# Shaping an antibody interface against an EthD domain-containing protein

The site on this EthD domain-containing protein poses a mixed chemical problem: its largely helical surface interleaves acidic, basic and hydrophobic side chains. The binder is an antibody Fv. All structures and binding outcomes here come from computational prediction, not laboratory measurement.

Target sequence: MIKLTMLVKRLPNITYEEFDQYWIEHHAPLVASVQNVLNITRYVQTIPHRYPGLDKIIQNGRQAQNFVFDGMAEIWWQNLESMQKNRSSPEAVKALNALMEDEKRFVNHTQSVVWYATERPIISNTNYQTMPLR

Starting design: VH: EVQLVQSGAEVKKPGSSVKVSCKASGGKLGYDEISWVRQAPGQGLEWMGVIFVTFDITDYAQKFQGRVTITADESTSTAYMELSSLRSEDTAVYYCARRMFKGRIIYPIYWGQGTLVTVSS VL: NFMLTQPHSVSESPGKTVTISCTRSSGSIGDDSVQWYQQRPGSAPTTVIYRNSNRPSGVPDRFSGSIDSSSNSASLTISGLKTEDEADYYCQSNVNIKFQLVFGGGTKLTVL

The two are predicted to dock like this:
Amino acid sequence: MIKLTMLVKRLPNITYEEFDQYWIEHHAPLVASVQNVLNITRYVQTIPHRYPGLDKIIQNGRQAQNFVFDGMAEIWWQNLESMQKNRSSPEAVKALNALMEDEKRFVNHTQSVVWYATERPIISNTNYQTMPLR
Amino acid sequence: EVQLVQSGAEVKKPGSSVKVSCKASGGKLGYDEISWVRQAPGQGLEWMGVIFVTFDITDYAQKFQGRVTITADESTSTAYMELSSLRSEDTAVYYCARRMFKGRIIYPIYWGQGTLVTVSS
Amino acid sequence: NFMLTQPHSVSESPGKTVTISCTRSSGSIGDDSVQWYQQRPGSAPTTVIYRNSNRPSGVPDRFSGSIDSSSNSASLTISGLKTEDEADYYCQSNVNIKFQLVFGGGTKLTVL
């Protein structure tokens, strides 16, 4: 398993609401439409919760830095080989370019952080379900 | 405002193909999503597929996978849906539905007038 | 995938208020925006509500939309009913796994 993670910062001239609406309603369906071409096994958008004060204790107790991102995107592949398979094909190049070009409409790439990682599962719950795109 | 004008009604024989056009006014198709939706006589609405126009990326309902092809021509602001291997149960009114994005603003879906396709032996 | 369930028909008198329900079978109604379409006999659908509660330009303010997380449903409410409101009404939402529009089965509104 290999994962791409992006800590997402929105464009400076849009509201969080504009960012979130575009992300779930246009970008998410676009990612879903290229899943098979890119061999994606899972895609998750992590968004701020709406519970007032929920974070206070864990942030204050750790003297944590302020959260400066608007969300997080994660994309999984079965393994490195599947991620790289046919990646130079016309279909895959078109799909990758589409995702990057669409991100420019709502994501501030130079203020975002992106990396590949592997997971070390320590506690696993097999009941996790794929959320519908929205 | 935005209008979608579809091609005229067609009568087809089983086993043949039909190609329905959908011309948009009110600007370029751009980042718009064009869906095709059909309605058999006396039935509800059934989604067939979508095109993300600028990217030329398509996605199809599993029921129609392999029989439907959706395309668009940005220069003429026209989308197309082609359905092959027609059967009598494909008799329906076929609609195009446009979800317009102007910048990052999401507009309501606008519908074409519909195109009746009759498949009879 | 999920289904959207609507009543087959509703009826009410002119000047009264009607509510048409749209119940989602799995997942949360709030996860995906809900649209409502009006379809008069022989005509194409037209959008009367989008993104749960927004009215397109030209739609009277007597049309309103809402969602309710406790019943996992959306509602279209039409107040001050007019005979011209007699039509079929469809709710619509999206599917996350693949881009897909999901439609309710439709509700025939009769204005007596």
């Amino acid at each position: 398993m290999i994962k791409l993670t992006m800590l997402v910062k929105r464009l400076p001239n849009i509201t969080y609401e504009e960012f979130d609406q575009y992300w779930i309603e246009h970008h998410a369906p676009l990612v879903a439409s290229v899943q098979n071409v890119l061999n994606i096994t899972r895609y998750v958008q992590t968004i701020p919760h709406r519970y007032p004060g929920l974070d206070k204790i864990i942030q204050n107790g750790r003297q944590a830095q302020n959260f400066v991102f608007d969300g997080m995107a994660e994309i999984w592949w079965q393994n490195l080989e599947s991620m790289q398979k046919n990646r130079s094909s016309p279909e895959a190049v078109k799909a990758l370019n589409a995702l990057m070009e669409d991100e420019k409409r709502f994501v501030n790439h130079t203020q975002s952080v992106v990396w590949y990682a592997t997971e070390r599962p320590i506690i696993s719950n097999t009941n996790y379900q794929t959320m519908p795109l929205r | 405002e935005v209008q979608l004008v579809q091609s005229g009604a067609e009568v087809k024989k089983p086993g043949s193909s039909v190609k329905v056009s959908c011309k948009a006014s009110g600007g370029k198709l751009g980042y718009d999503e064009i869906s095709w939706v059909r309605q058999a006589p006396g039935q509800g609405l059934e989604w067939m597929g979508v095109i993300f126009v600028t990217f030329d990326i398509t996605d199809y309902a599993q029921k129609f996978q392999g029989r439907v092809t959706i395309t668009a021509d940005e220069s003429t602001s026209t989308a197309y849906m082609e359905l092959s291997s027609l059967r009598s149960e494909d008799t329906a009114v076929y609609y195009c539905a446009r979800r317009m994005f102007k910048g990052r603003i999401i507009y309501p879906i606008y519908w074409g007038q519909g195109t009746l396709v009759t498949v009879s032996s | 995938n999920f289904m959207l369930t609507q009543p087959h028909s509703v009826s009410e008198s002119p000047g009264k208020t009607v509510t048409i329900s749209c119940t989602r079978s799995s997942g949360s109604i709030g996860d995906d925006s809900v649209q409502w379409y009006q379809q008069r006999p022989g005509s194409a659908p037209t959008t009367v509500i989008y993104r749960n509660s927004n009215r397109p330009s030209g739609v009277p303010d007597r049309f309103s939309g809402s969602i309710d997380s406790s019943s996992n449903s959306a509602s279209l409410t039409i107040s001050g009913l007019k005979t011209e409101d007699e039509a079929d009404y469809y709710c619509q939402s999206n599917v996350n796994i693949k881009f897909q529009l999901v439609f309710g089965g439709g509700t025939k509104l009769t204005v007596l």

HC and LC mark the binder's heavy and light chains, each numbered sequentially. Every variant is built from and compared with the incumbent, the best design so far.

## The light-chain loops

LC Ile97, in CDR-L3, only grazes target Ala32, Gln35, Thr130 and Pro132. Is LC Ile97 to His a gain, a loss or a wash?

Result: A large predicted gain, and this variant becomes the incumbent. His97 rests against target Ile24, which may seat the loop better. Elsewhere, LC Ser33 gains a hydrogen bond to target Glu25, while HC Tyr31 loses its backbone hydrogen bond to target His26.

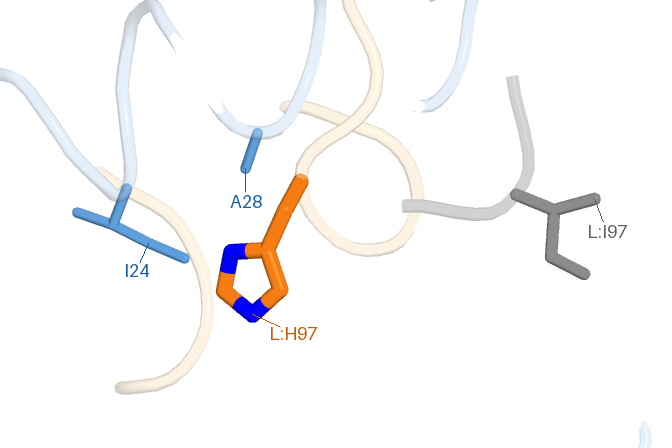
LC Ile97 to His, with the old binder overlaid on the new pose, the old side chain gray, the new one orange, and target Ile24 and Ala28 blue. Each close-up shows one of several predicted models, with close polar atoms joined by dashes; only those that persist from model to model count as bonds in the text.

LC Arg51, in CDR-L2, lies against target Gln21, hydrogen-bonds to it and forms a salt bridge with target Glu25. Does LC Arg51 to Asn improve or spoil binding?

Result: It weakens predicted binding. The shorter, neutral asparagine hardly reaches either partner, which probably explains the loss.

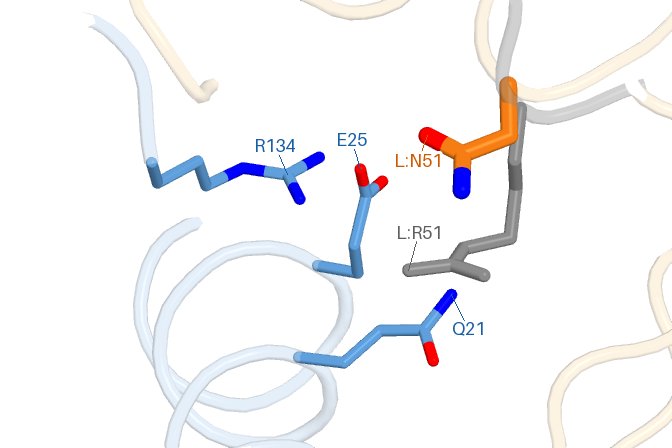
LC Arg51 to Asn, with target Gln21 and Glu25.

## Heavy-chain loops H3 and H2

HC Arg104, in CDR-H3, leans on target Tyr22. Is HC Arg104 to Glu likely to hurt the interaction?

Result: Yes, it is predicted to hurt. Glutamate contacts target Ile14, Glu18 and Tyr22, but its negative charge sits near that of Glu18, suggesting repulsion.

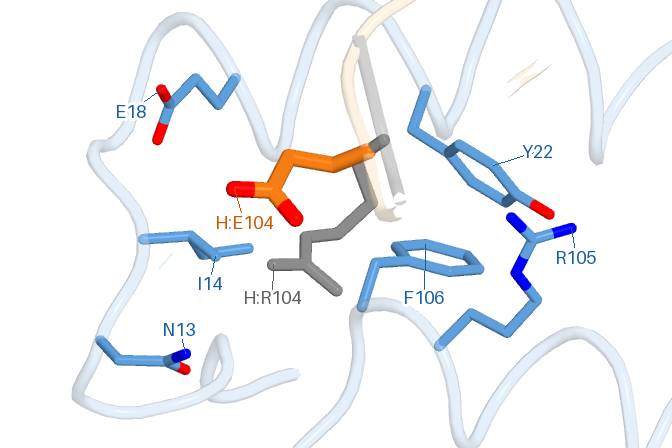
HC Arg104 to Glu, with target Ile14, Glu18 and Tyr22.

HC Arg99, also in CDR-H3, forms a salt bridge with target Glu25 and hydrogen-bonds to its backbone. Is there any benefit from HC Arg99 to Ser?

Result: None; it is a predicted liability. Serine makes no lasting target contact, probably for lack of reach. The contact of HC Glu33 with target His26 and the bond from LC Ser33 to target Glu25 also disappear.

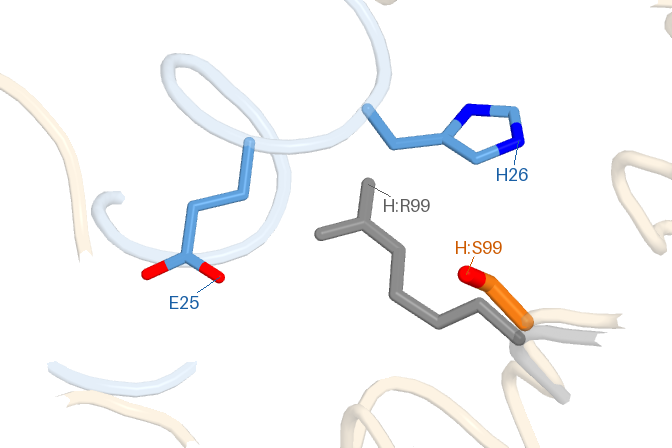
HC Arg99 to Ser, with target Glu25 and His26.

HC Ile57, in CDR-H2, nestles against target Leu30 and Val34. Does HC Ile57 to Asp bring a gain, a loss or neither?

Result: A large predicted loss. The complex cannot be modelled reliably, so the new contacts are unknown. Burying a charge against hydrophobic side chains is a plausible cause.

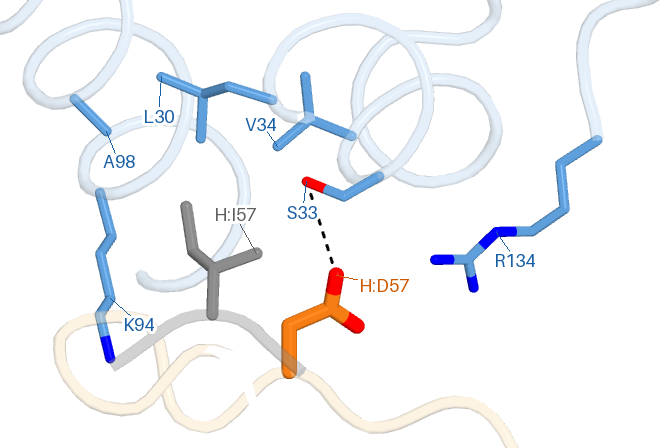
HC Ile57 to Asp, with target Leu30, Val34 and Lys94.

HC Arg104 still rests on target Tyr22. Would HC Arg104 to Asp strengthen or weaken binding?

Result: It greatly weakens predicted binding, and no dependable binding geometry emerges. As with glutamate, repulsion from target Glu18 may contribute, and the shorter aspartate offers less surface for packing.

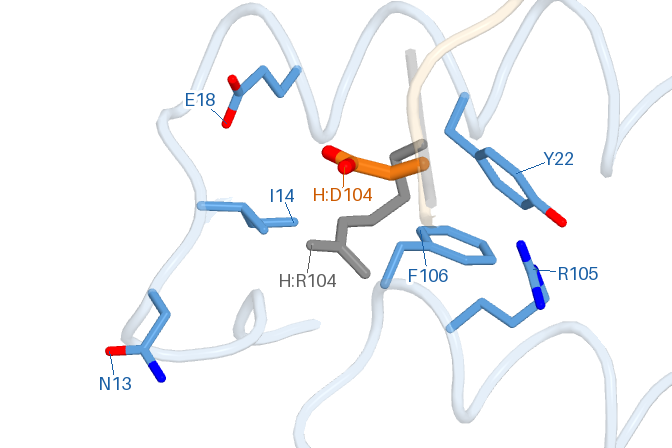
HC Arg104 to Asp, with target Ile14, Glu18 and Tyr22.

HC Phe101, in CDR-H3, sits against target Tyr22 and His26. Is HC Phe101 to Val likely to harm the interaction?

Result: No, it is predicted to help greatly, and Val101 joins LC His97 in the incumbent. Valine only brushes target Tyr22, His26 and Arg105. However, HC Tyr31 regains its backbone bond to target His26, HC Ile57 reaches target Lys94, and HC Ile106 trades target Gln21 for Tyr22. Removing bulk may let these neighbours settle, outweighing target Glu25's loss of its salt bridge to HC Arg99 and hydrogen bond to LC Ser33.

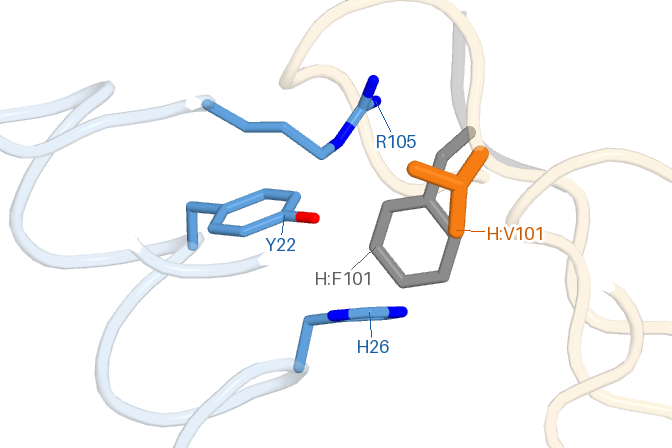
HC Phe101 to Val, with target Tyr22, His26 and Arg105.

## Around target Gln21, Ile24 and Glu25

LC His97 contacts target Ile24. Does binding benefit from LC His97 to Pro?

Result: No, the predicted penalty is large. Proline leaves Ile24 and merely skims target Ala28, Pro29 and Ala32, although HC Arg104 picks up target Ile14. The lost packing and proline's constrained backbone may both matter.

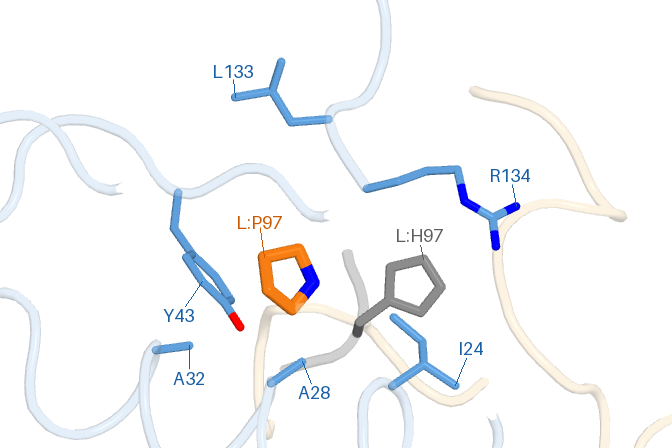
LC His97 to Pro, with target Ile24, Ala28 and Ala32.

LC Arg51 lies across target Gln21 and Glu25, keeping its hydrogen bond and salt bridge. Is LC Arg51 to Val a gain, a loss or a wash?

Result: A large computed loss. Valine scarcely meets Gln21, and HC Ile106 also loses contact with Glu25. Gains elsewhere, including the restored salt bridge from HC Arg99, apparently cannot replace a long, charged side chain here.

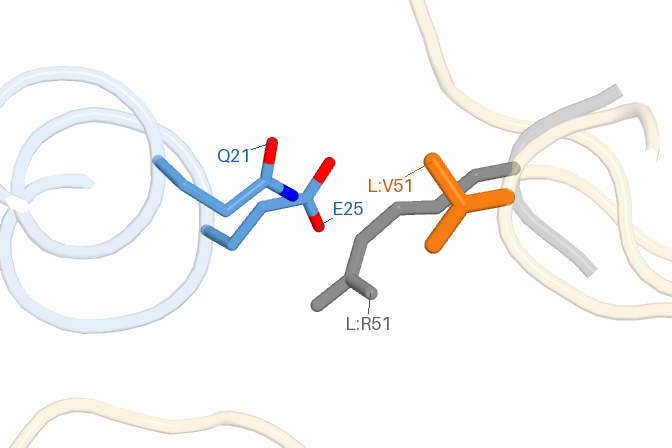
LC Arg51 to Val, with target Gln21 and Glu25.

## The charge pairs at target Lys94 and Glu25

HC Asp56, in CDR-H2, meets target Lys94 through a salt bridge and a backbone hydrogen bond. Does HC Asp56 to Phe improve or spoil binding?

Result: Modelled binding worsens. The backbone bond survives and HC Arg104 gains contact with target Ile14, leaving the missing charge pair as the likely cause.

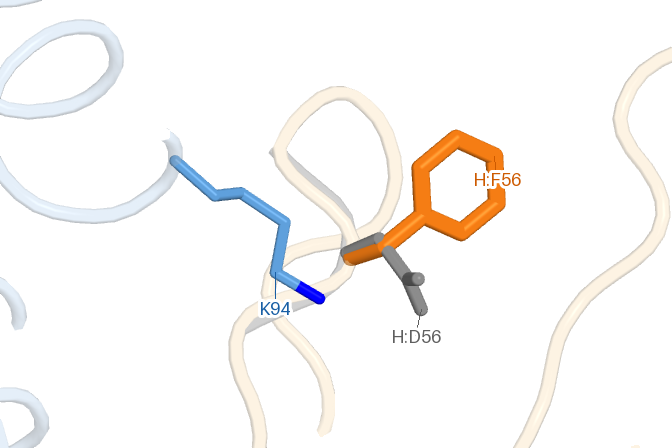
HC Asp56 to Phe, with target Lys94.

LC Arg51 retains its packing and polar bonds with target Gln21 and Glu25. Is LC Arg51 to Ile likely to hurt?

Result: Yes, predicted binding falls. Isoleucine touches both residues but bonds to neither. HC Arg99 and LC Ser33 regain their bonds to Glu25, while HC Glu33 and Ile106 lose packing against target His26. Together with asparagine and valine, this suggests that neither polarity nor packing alone replaces arginine.

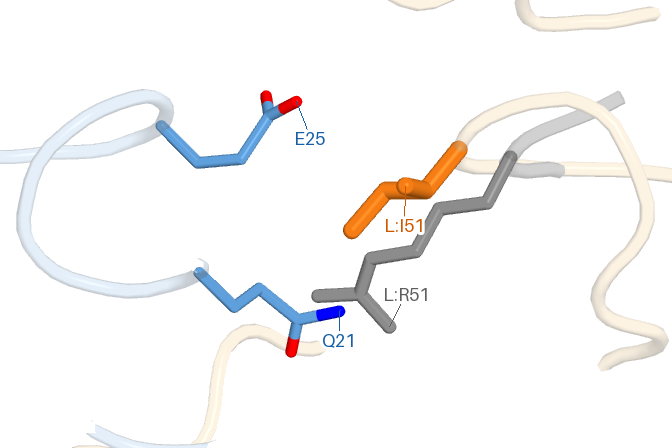
LC Arg51 to Ile, with target Gln21 and Glu25.

## The tip of CDR-H3

HC Gly103 makes a backbone hydrogen bond to target Arg105. Is there any benefit from HC Gly103 to Val?

Result: None; it is a computed liability. Valine contacts target Ile14, Tyr22 and Arg105, but the bond is gone. HC Val101 gains packing and HC Arg104 bonds to the backbone of target Asn13, yet HC Arg104 and Ile106 leave Tyr22, and HC Tyr31 loses its bond to target His26. The added bulk probably displaces useful contacts.

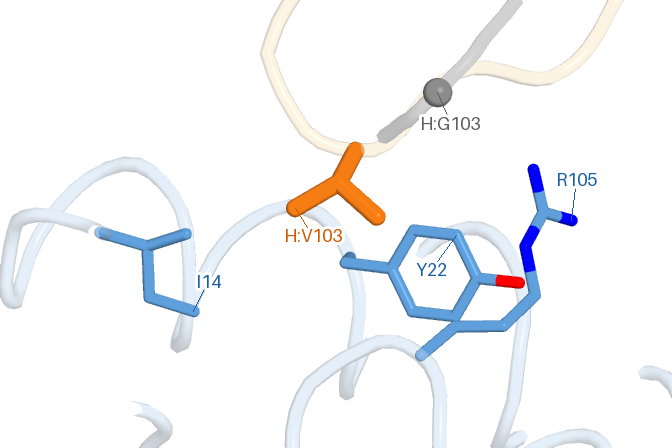
HC Gly103 to Val, with target Ile14, Tyr22 and Arg105 and the old binder overlaid on the new pose.

## The target helix from Pro29 to Val34

HC Ile57 fits against target Leu30, Val34 and Lys94. Does HC Ile57 to Asn bring a gain, a loss or neither?

Result: A large predicted loss. Asparagine only grazes target Ser33 and Val34, the binder shifts, and HC Tyr31 and Glu33 lose their holds on target His26. Since both aspartate and neutral asparagine fare poorly, hydrophobic packing is probably what matters here.

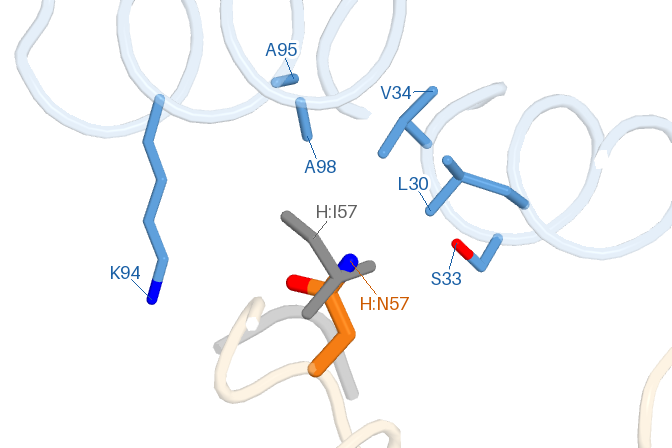
HC Ile57 to Asn, with target Leu30, Ser33, Val34 and Lys94.

LC Phe99, in CDR-L3, makes only glancing contact with target Pro29. Would LC Phe99 to Ala strengthen or weaken binding?

Result: It strengthens predicted binding, and the mutation is kept. Alanine just brushes target Pro29 and Ser33, and HC Glu33 loses a hydrogen bond to target His26. These contacts do not explain the gain.

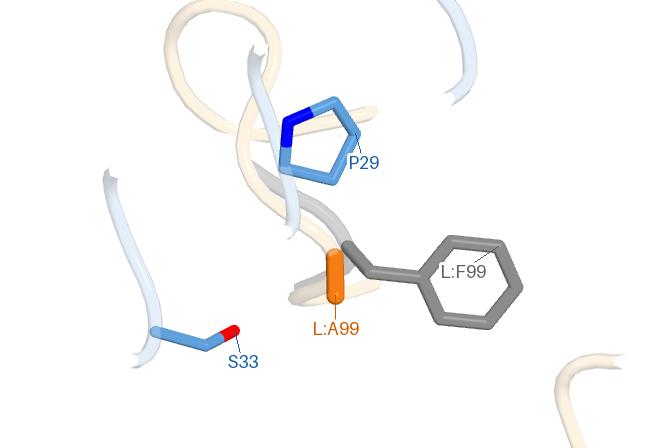
LC Phe99 to Ala, with target Pro29 and Ser33.

## The whole interface

The best design combines LC Ile97 to His, HC Phe101 to Val and LC Phe99 to Ala. It is predicted to bind far better than the start, with a confidently modelled interface.

Final design: VH: EVQLVQSGAEVKKPGSSVKVSCKASGGKLGYDEISWVRQAPGQGLEWMGVIFVTFDITDYAQKFQGRVTITADESTSTAYMELSSLRSEDTAVYYCARRMVKGRIIYPIYWGQGTLVTVSS VL: NFMLTQPHSVSESPGKTVTISCTRSSGSIGDDSVQWYQQRPGSAPTTVIYRNSNRPSGVPDRFSGSIDSSSNSASLTISGLKTEDEADYYCQSNVNHKAQLVFGGGTKLTVL

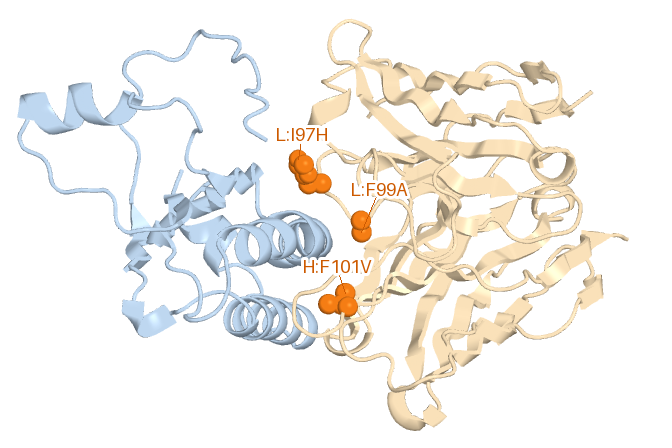
The final complex, with the target pale blue, the binder pale orange and side chains that differ from the start as orange spheres.

The predictions favor a hydrophobic side chain at HC 57 against target Leu30 and Val34, beside the unvaried HC Phe52 and Phe55. They also favor matched charges with enough reach: LC Arg51 and HC Arg99 at target Glu25, HC Asp56 at target Lys94, and HC Arg104 by target Tyr22, near acidic Glu18. Histidine suits LC 97 against target Ile24, while small residues do well elsewhere: valine at HC 101, glycine at HC 103 and alanine at LC 99.

The same predictions argue against polar residues at HC 57, acids at HC 104, proline at LC 97, added bulk at HC 103, and neutral replacements at LC 51, HC 56 or HC 99.